# Nanobody substitutions against an integrase SAM-like domain

The nanobody covered a mostly helical surface of an integrase SAM-like N-terminal domain-containing protein from Gammaproteobacteria, where aromatic and aliphatic side chains lay beside acidic ones. All structures and outcomes here are a model's predictions, plausible but untested by experiment.

Target sequence: MSTAVALDECQPGLSVDLAEAVKHQHLSARTIHTYQHWITQYLAYYDLRSPRYLSESNVKEFLRYLVKNMSLSRARLNQAREALLFLYEKVLKKPLKRTEIVPKDS

Starting nanobody: EVQLVESGGGLVQPGGSLRLSCAASGFSIEFRAMSWVRQAPGKGLEWIGRINFFGYTSYNPSLQSLVTISRDNSKNTLYLQMNSLRAEDTATYYCARGFGNTYLMLYWGQGTTVTVSS

Co-folded model of the target and the binder:
Amino acid sequence: MSTAVALDECQPGLSVDLAEAVKHQHLSARTIHTYQHWITQYLAYYDLRSPRYLSESNVKEFLRYLVKNMSLSRARLNQAREALLFLYEKVLKKPLKRTEIVPKDS
Amino acid sequence: EVQLVESGGGLVQPGGSLRLSCAASGFSIEFRAMSWVRQAPGKGLEWIGRINFFGYTSYNPSLQSLVTISRDNSKNTLYLQMNSLRAEDTATYYCARGFGNTYLMLYWGQGTTVTVSS
């Protein structure tokens, strides 16, 4: 099952919006793949609900979950954080406060 | 339409092994938490375990050494491997689709019956 199908299940047109944002930002293929992975996992955490109903507190909760449950390296956690900021800032055009999404227990 | 169809049940001897399947349609199991639950005759529901959307498994501690949950995303199918079966494992086995990262089980299959007897 492709990432595009999962994204569009969340919100019609989301896969296209993501593709346009990626093209505009001139991201490398590796960065695109990493962002698609983390964005999809974040949305799956919330049962593929539309990100329009999710906010800073939801991002913070997901990052906290990753810290507590996944034993991620700092680099991998930073990749997840940057992917979710990209989603909100560049795809949804709904910038988040970076200080509000840092997990308190990290 | 969301559907879950369990299969692979039947009669098995004590000490035997069995793999149950749960074929999903109407959604992708890759991005959902999925659970196995069983109900022995005349008893309540017993949670067996869960595979989450990352692919990590968690199990009922009393069953952890006897069961393994896995999935094949290309076949949209969830599996339950059971080993060293005993008469007390006789039950109807259900798969269920969860809701995000919670332990809620919103959609259930009809179940497949496993009978362990000598």

Numbering runs sequentially along each chain, without an antibody scheme. Each mutant was built from and compared with the parent sequence, the best design up to that point.

## Phe31 to Tyr

Binder Phe31, in CDR1, rested against target Ala6, Thr40 and Ala44. Tyrosine was predicted to bind worse and was dropped. The mutant had no reliable pose, perhaps because the added hydroxyl was awkward to bury.

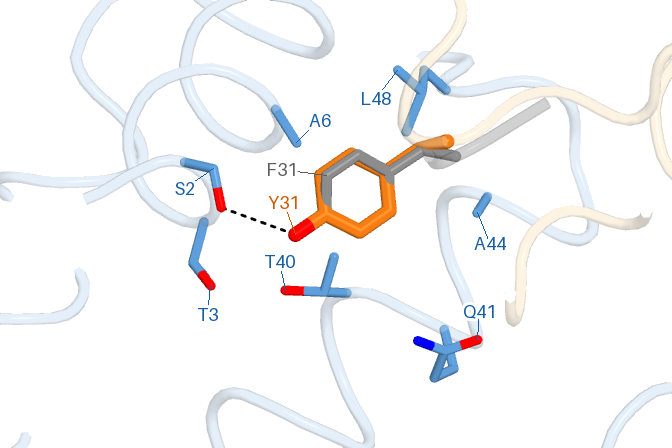
Phe31 to Tyr, with the old side chain gray, the new one orange, and target residues including Ala6, Thr40 and Ala44 blue. Only one of the repeated predictions is pictured each time, with dashes for its possible hydrogen bonds; only those that persist from model to model count as bonds in the text.

## Arg32 to Gly and Phe54 to Leu

In CDR1, Arg32 formed salt bridges with target Glu9 and Asp47 and touched Leu48. In CDR2, Phe54 contacted target Trp38, Gln41, Phe62, Tyr65, Leu66 and Met70. The modelled interface deteriorated, and the parent sequence stayed. No dependable placement emerged; lost charge pairing, reduced nonpolar contact or both could have been responsible.

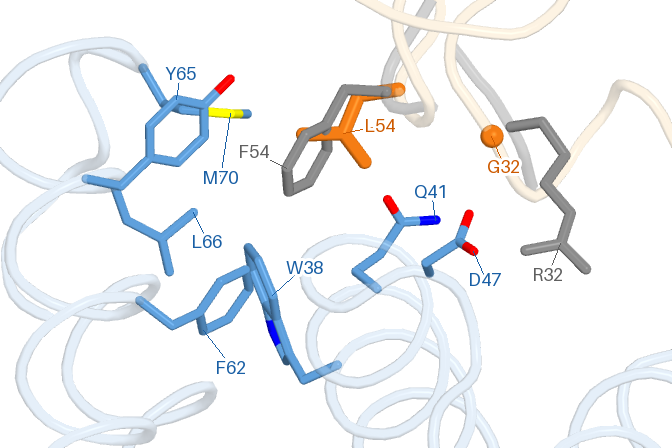
Arg32 to Gly and Phe54 to Leu, overlaid on the earlier pose near target Asp47, Phe62 and Tyr65.

## Phe99 to Lys

Phe99, in CDR3, lay against target Asp47. Lysine was predicted to be helpful and entered the parent sequence. It still touched Asp47, while binder Phe54 lost contact with target Trp38. A positive side chain probably suited the acidic neighbour, although no salt bridge appeared.

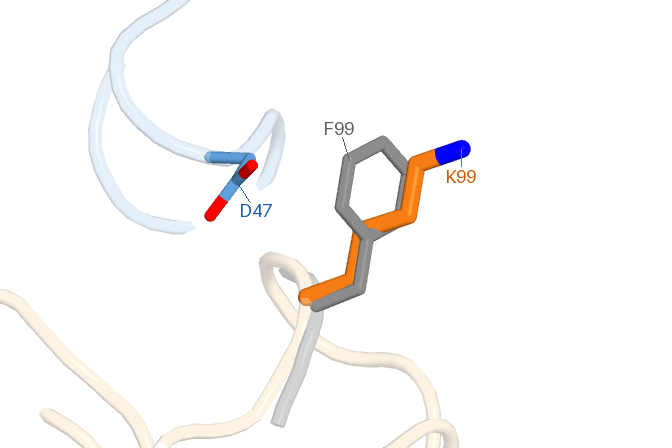
Phe99 to Lys beside target Asp47.

## Phe53 to Met

The CDR2 residue Phe53 leaned on target Ala44 and Tyr45. With methionine, the modelled interface deteriorated sharply, so phenylalanine stayed. The binding position became uncertain, possibly because a flexible chain supported this contact poorly.

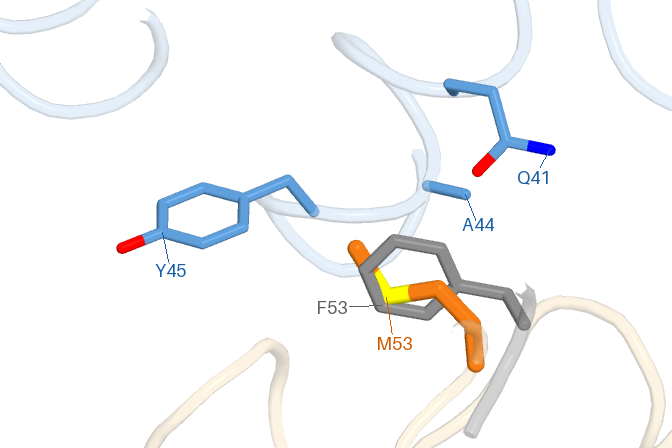
Phe53 to Met beside target Gln41, Ala44 and Tyr45.

## Lys99 to Gly and Leu106 to Ala

Lys99 touched target Asp47, whereas Leu106, also in CDR3, made no consistent target contact. The pair was predicted to be very harmful and was discarded. The mutant could not be placed reliably. Trimming either side chain might have loosened the loop, and glycine also removed a positive charge.

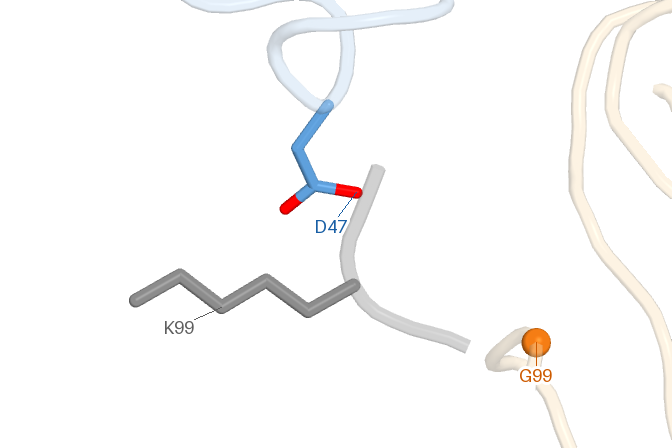
Lys99 to Gly, overlaid on the earlier pose beside target Asp47.

## Phe31 to Met and Lys99 to Arg

In this parent sequence, Phe31 contacted target Ala6 and Leu48, and binder Lys99 met target Asp47. The mutant was predicted to bind far worse and was set aside. Its pose was unresolved. Arginine preserved the charge, so the cause may have been its bulkier tip, the missing ring at position 31, or both.

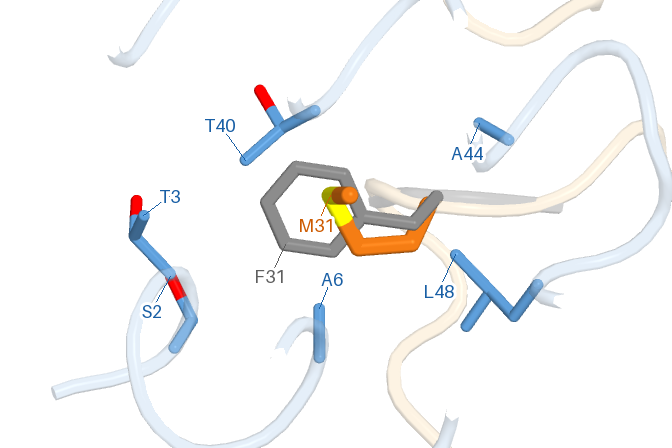
Phe31 to Met, overlaid on the earlier pose near target Ala6, Thr40 and Leu48.

## Ser28 to Ile

Ser28, in CDR1, had touched target Met1 initially but now lacked a steady partner. The modelled interface improved with isoleucine, which was carried forward. It reached target Ser2 and Val5, and this added packing apparently outweighed a lost hydrogen bond between binder Asn52 and target Tyr65.

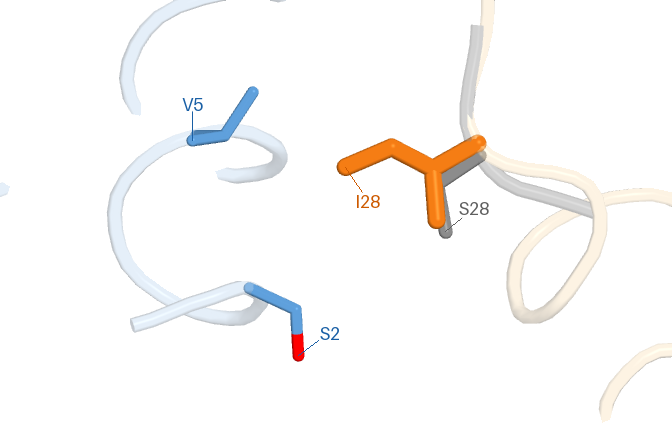
Ser28 to Ile beside target Ser2 and Val5.

## Phe53 to Ile and Tyr56 to Thr

Phe53 still lay on target Ala44 and Tyr45, while its CDR2 neighbour Tyr56 no longer held its initial contact with target Met70. This mutant was predicted to bind far better and became the parent sequence.

Ile53 kept the old contacts and added target Gln41; Thr56 had no regular partner. Binder Phe54 gained target Tyr45, and binder Asn101 exchanged packing against target Tyr65 for a hydrogen bond. Smaller side chains may have let CDR2 settle more snugly, but neither substitution was tested alone.

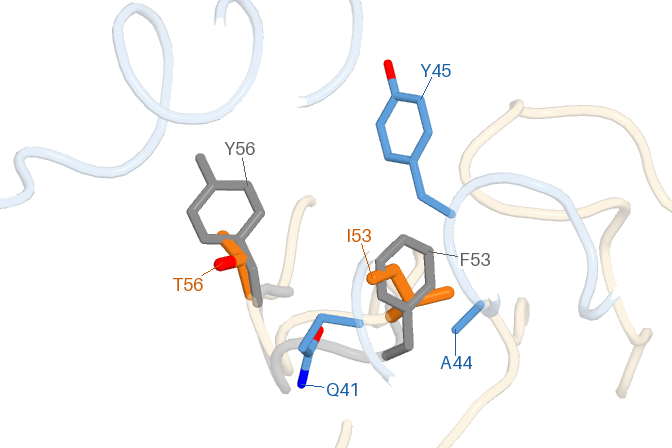
Phe53 to Ile and Tyr56 to Thr, with target Gln41, Ala44 and Tyr45.

## Ile53 to Leu

Ile53 sat against target Gln41, Ala44 and Tyr45. Its isomer leucine was predicted to be very harmful and was rejected. Leucine touched the same residues, so the contacts did not explain the result. Branching next to the backbone may have given isoleucine a closer fit.

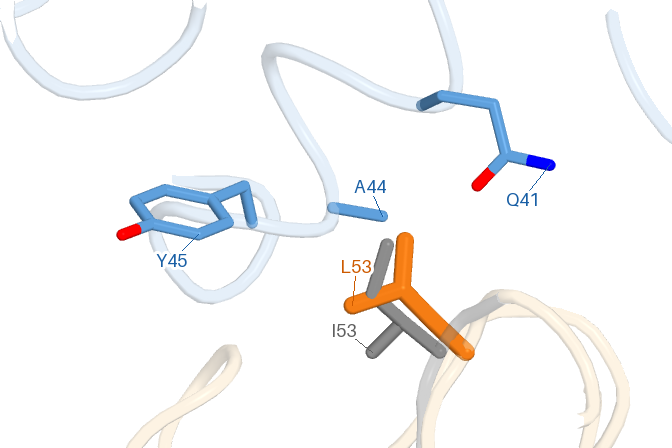
Ile53 to Leu against target Gln41, Ala44 and Tyr45.

## Ile28 to Ser and Arg32 to Tyr

Ile28 covered target Ser2 and Val5. Binder Arg32 paired with target Glu9 and Asp47, hydrogen-bonded to the Asp47 backbone and touched Leu48. The modelled interface deteriorated greatly, and neither substitution was kept.

Ser28 only grazed target Ser2, while Tyr32 retained target Leu48 and hydrogen-bonded to Glu9, without salt bridges. The nanobody shifted: its Phe31 traded target Ser2 and Ala6 for Gln41, and its Asn101 lost a backbone hydrogen bond to target Tyr45. Reduced packing and lost charge probably both contributed.

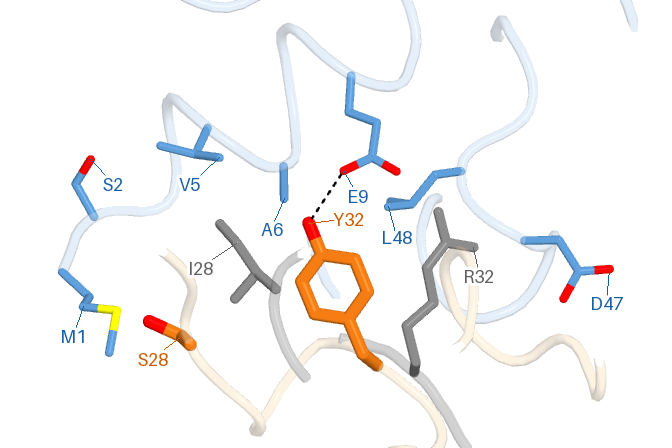
Ile28 to Ser and Arg32 to Tyr near target Ser2, Val5, Glu9 and Asp47.

## Phe31 to Thr

Phe31 now contacted target Ser2, Ala6 and Thr40. The threonine mutant was predicted to bind much worse, leaving the parent sequence unchanged. No trustworthy pose was found; threonine was probably too short to span that patch.

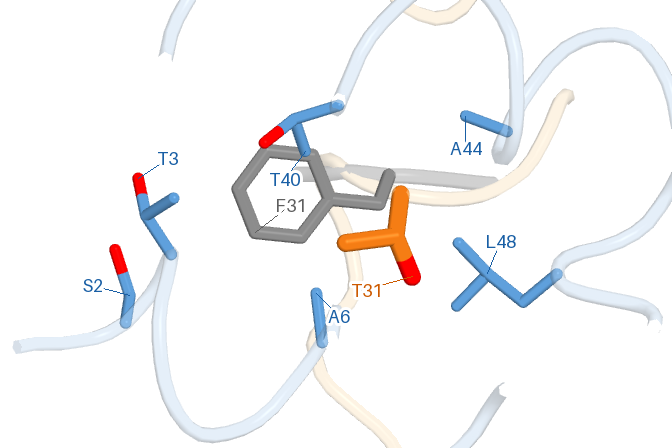
Phe31 to Thr, overlaid on the earlier pose near target Ser2, Ala6 and Thr40.

## Ile53 to Leu and Phe54 to Ile

Ile53 met target Gln41, Ala44 and Tyr45, while binder Phe54 nestled among target Gln41, Tyr45, Phe62, Tyr65, Leu66 and Met70. Predicted to be highly harmful, the pair was dropped. The complex had no dependable arrangement. Leucine alone had already been costly, so the effect of removing the ring could not be separated.

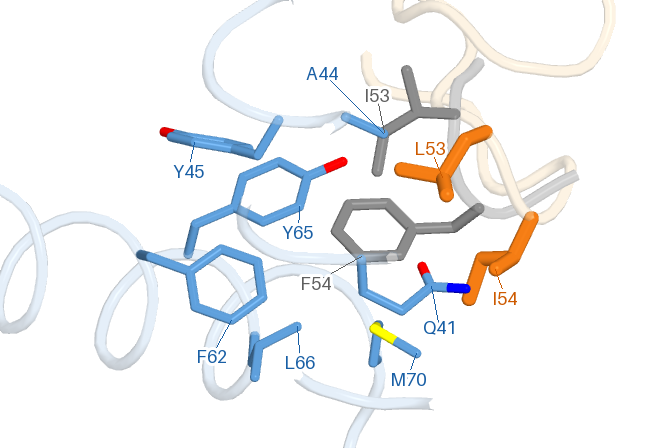
Ile53 to Leu and Phe54 to Ile near target Tyr45, Phe62 and Tyr65.

## Gly98 to Asn

Gly98, in CDR3, only brushed target Asp47. Asparagine was predicted to be harmless but offered no clear gain and was not adopted. It likewise skimmed Asp47, while binder Ile28 lost target Ser2. This position apparently had room for a side chain.

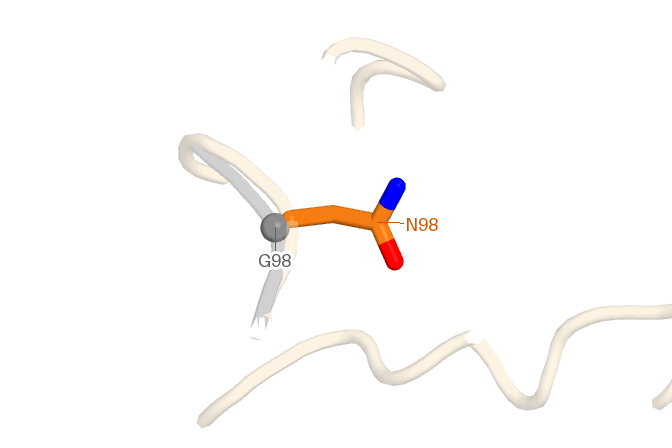
Gly98 to Asn, with no target residue near enough to be drawn.

## Ile53 to Val

Ile53 spanned target Gln41, Ala44 and Tyr45. With valine, the modelled interface deteriorated, so isoleucine remained. Valine touched only Ala44, suggesting that it preserved useful branching but, being one carbon smaller, lacked the reach.

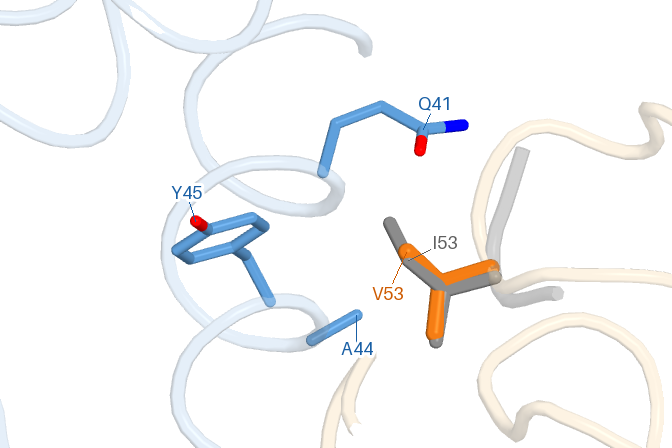
Ile53 to Val beside target Gln41, Ala44 and Tyr45.

## Ile53 to Met and Phe54 to Ser

Together, Ile53 and Phe54 covered the target patch around Ala44, Tyr45, Phe62 and Tyr65. The mutant was predicted to bind far worse and was not retained. Its placement was uncertain. Small, polar serine probably left nonpolar surface uncovered, though methionine at position 53 had also fared badly alone in an earlier parent sequence.

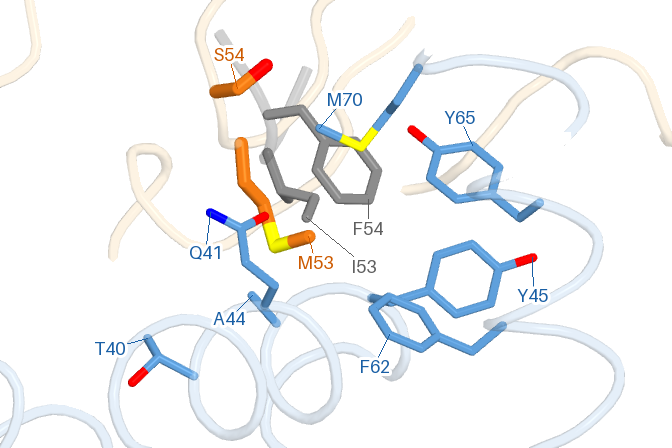
Ile53 to Met and Phe54 to Ser near target Ala44, Tyr45, Phe62 and Tyr65.

## Glu30 to Asp and Lys99 to Pro

Glu30, in CDR1, scarcely reached target Ser2, and binder Lys99 lay against target Asp47. The modelled interface deteriorated severely, and both substitutions were discarded. No convincing pose remained. Proline removed a charge and may have distorted CDR3, but a contribution from aspartate could not be excluded.

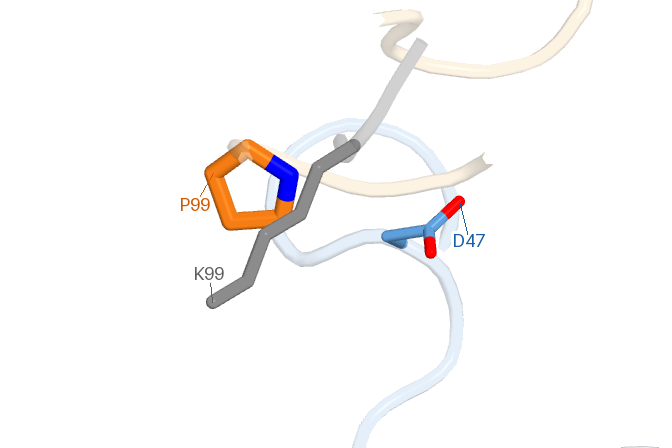
Lys99 to Pro beside target Asp47.

## What the predictions favor on this target

The best design carried Ser28 to Ile, Phe53 to Ile, Tyr56 to Thr and Phe99 to Lys. It had a confidently modelled interface and was predicted to bind far better than the starting nanobody.

Final sequence: EVQLVESGGGLVQPGGSLRLSCAASGFIIEFRAMSWVRQAPGKGLEWIGRINIFGTTSYNPSLQSLVTISRDNSKNTLYLQMNSLRAEDTATYYCARGKGNTYLMLYWGQGTTVTVSS

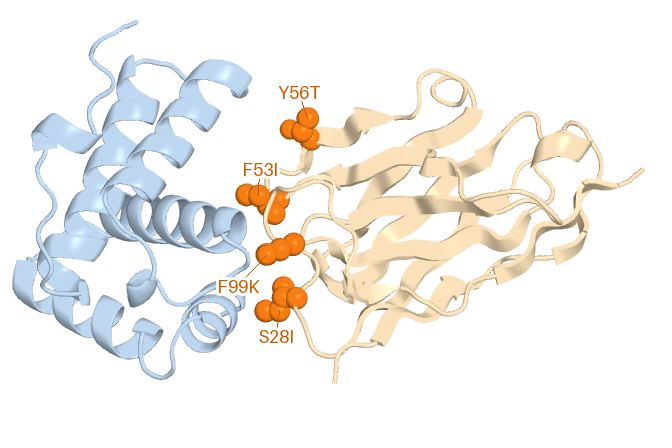
The final complex, with the target pale blue, the binder pale orange and side chains differing from the start as orange spheres.

In CDR1, the predictions favor nonpolar Ile28 against target Ser2 and Val5, the plain ring of Phe31 over target Ala6 and Thr40, and positive Arg32 between target Glu9 and Asp47. In CDR2, they favor beta-branched Ile53, selected together with Thr56, and aromatic Phe54 among target Tyr45, Phe62 and Tyr65. Support for Arg32 and Phe54 rests on their contacts and on paired substitutions.

In CDR3, they favor lysine at position 99 beside target Asp47, in a loop that preserves hydrogen bonds from Gly100 to target Asp47 and from Asn101 to target Tyr45 and Tyr65.

They disfavor tyrosine or threonine at binder position 31 and leucine, methionine or valine at 53. Glycine, proline and arginine at 99 also warrant caution, although each was tested only alongside another substitution.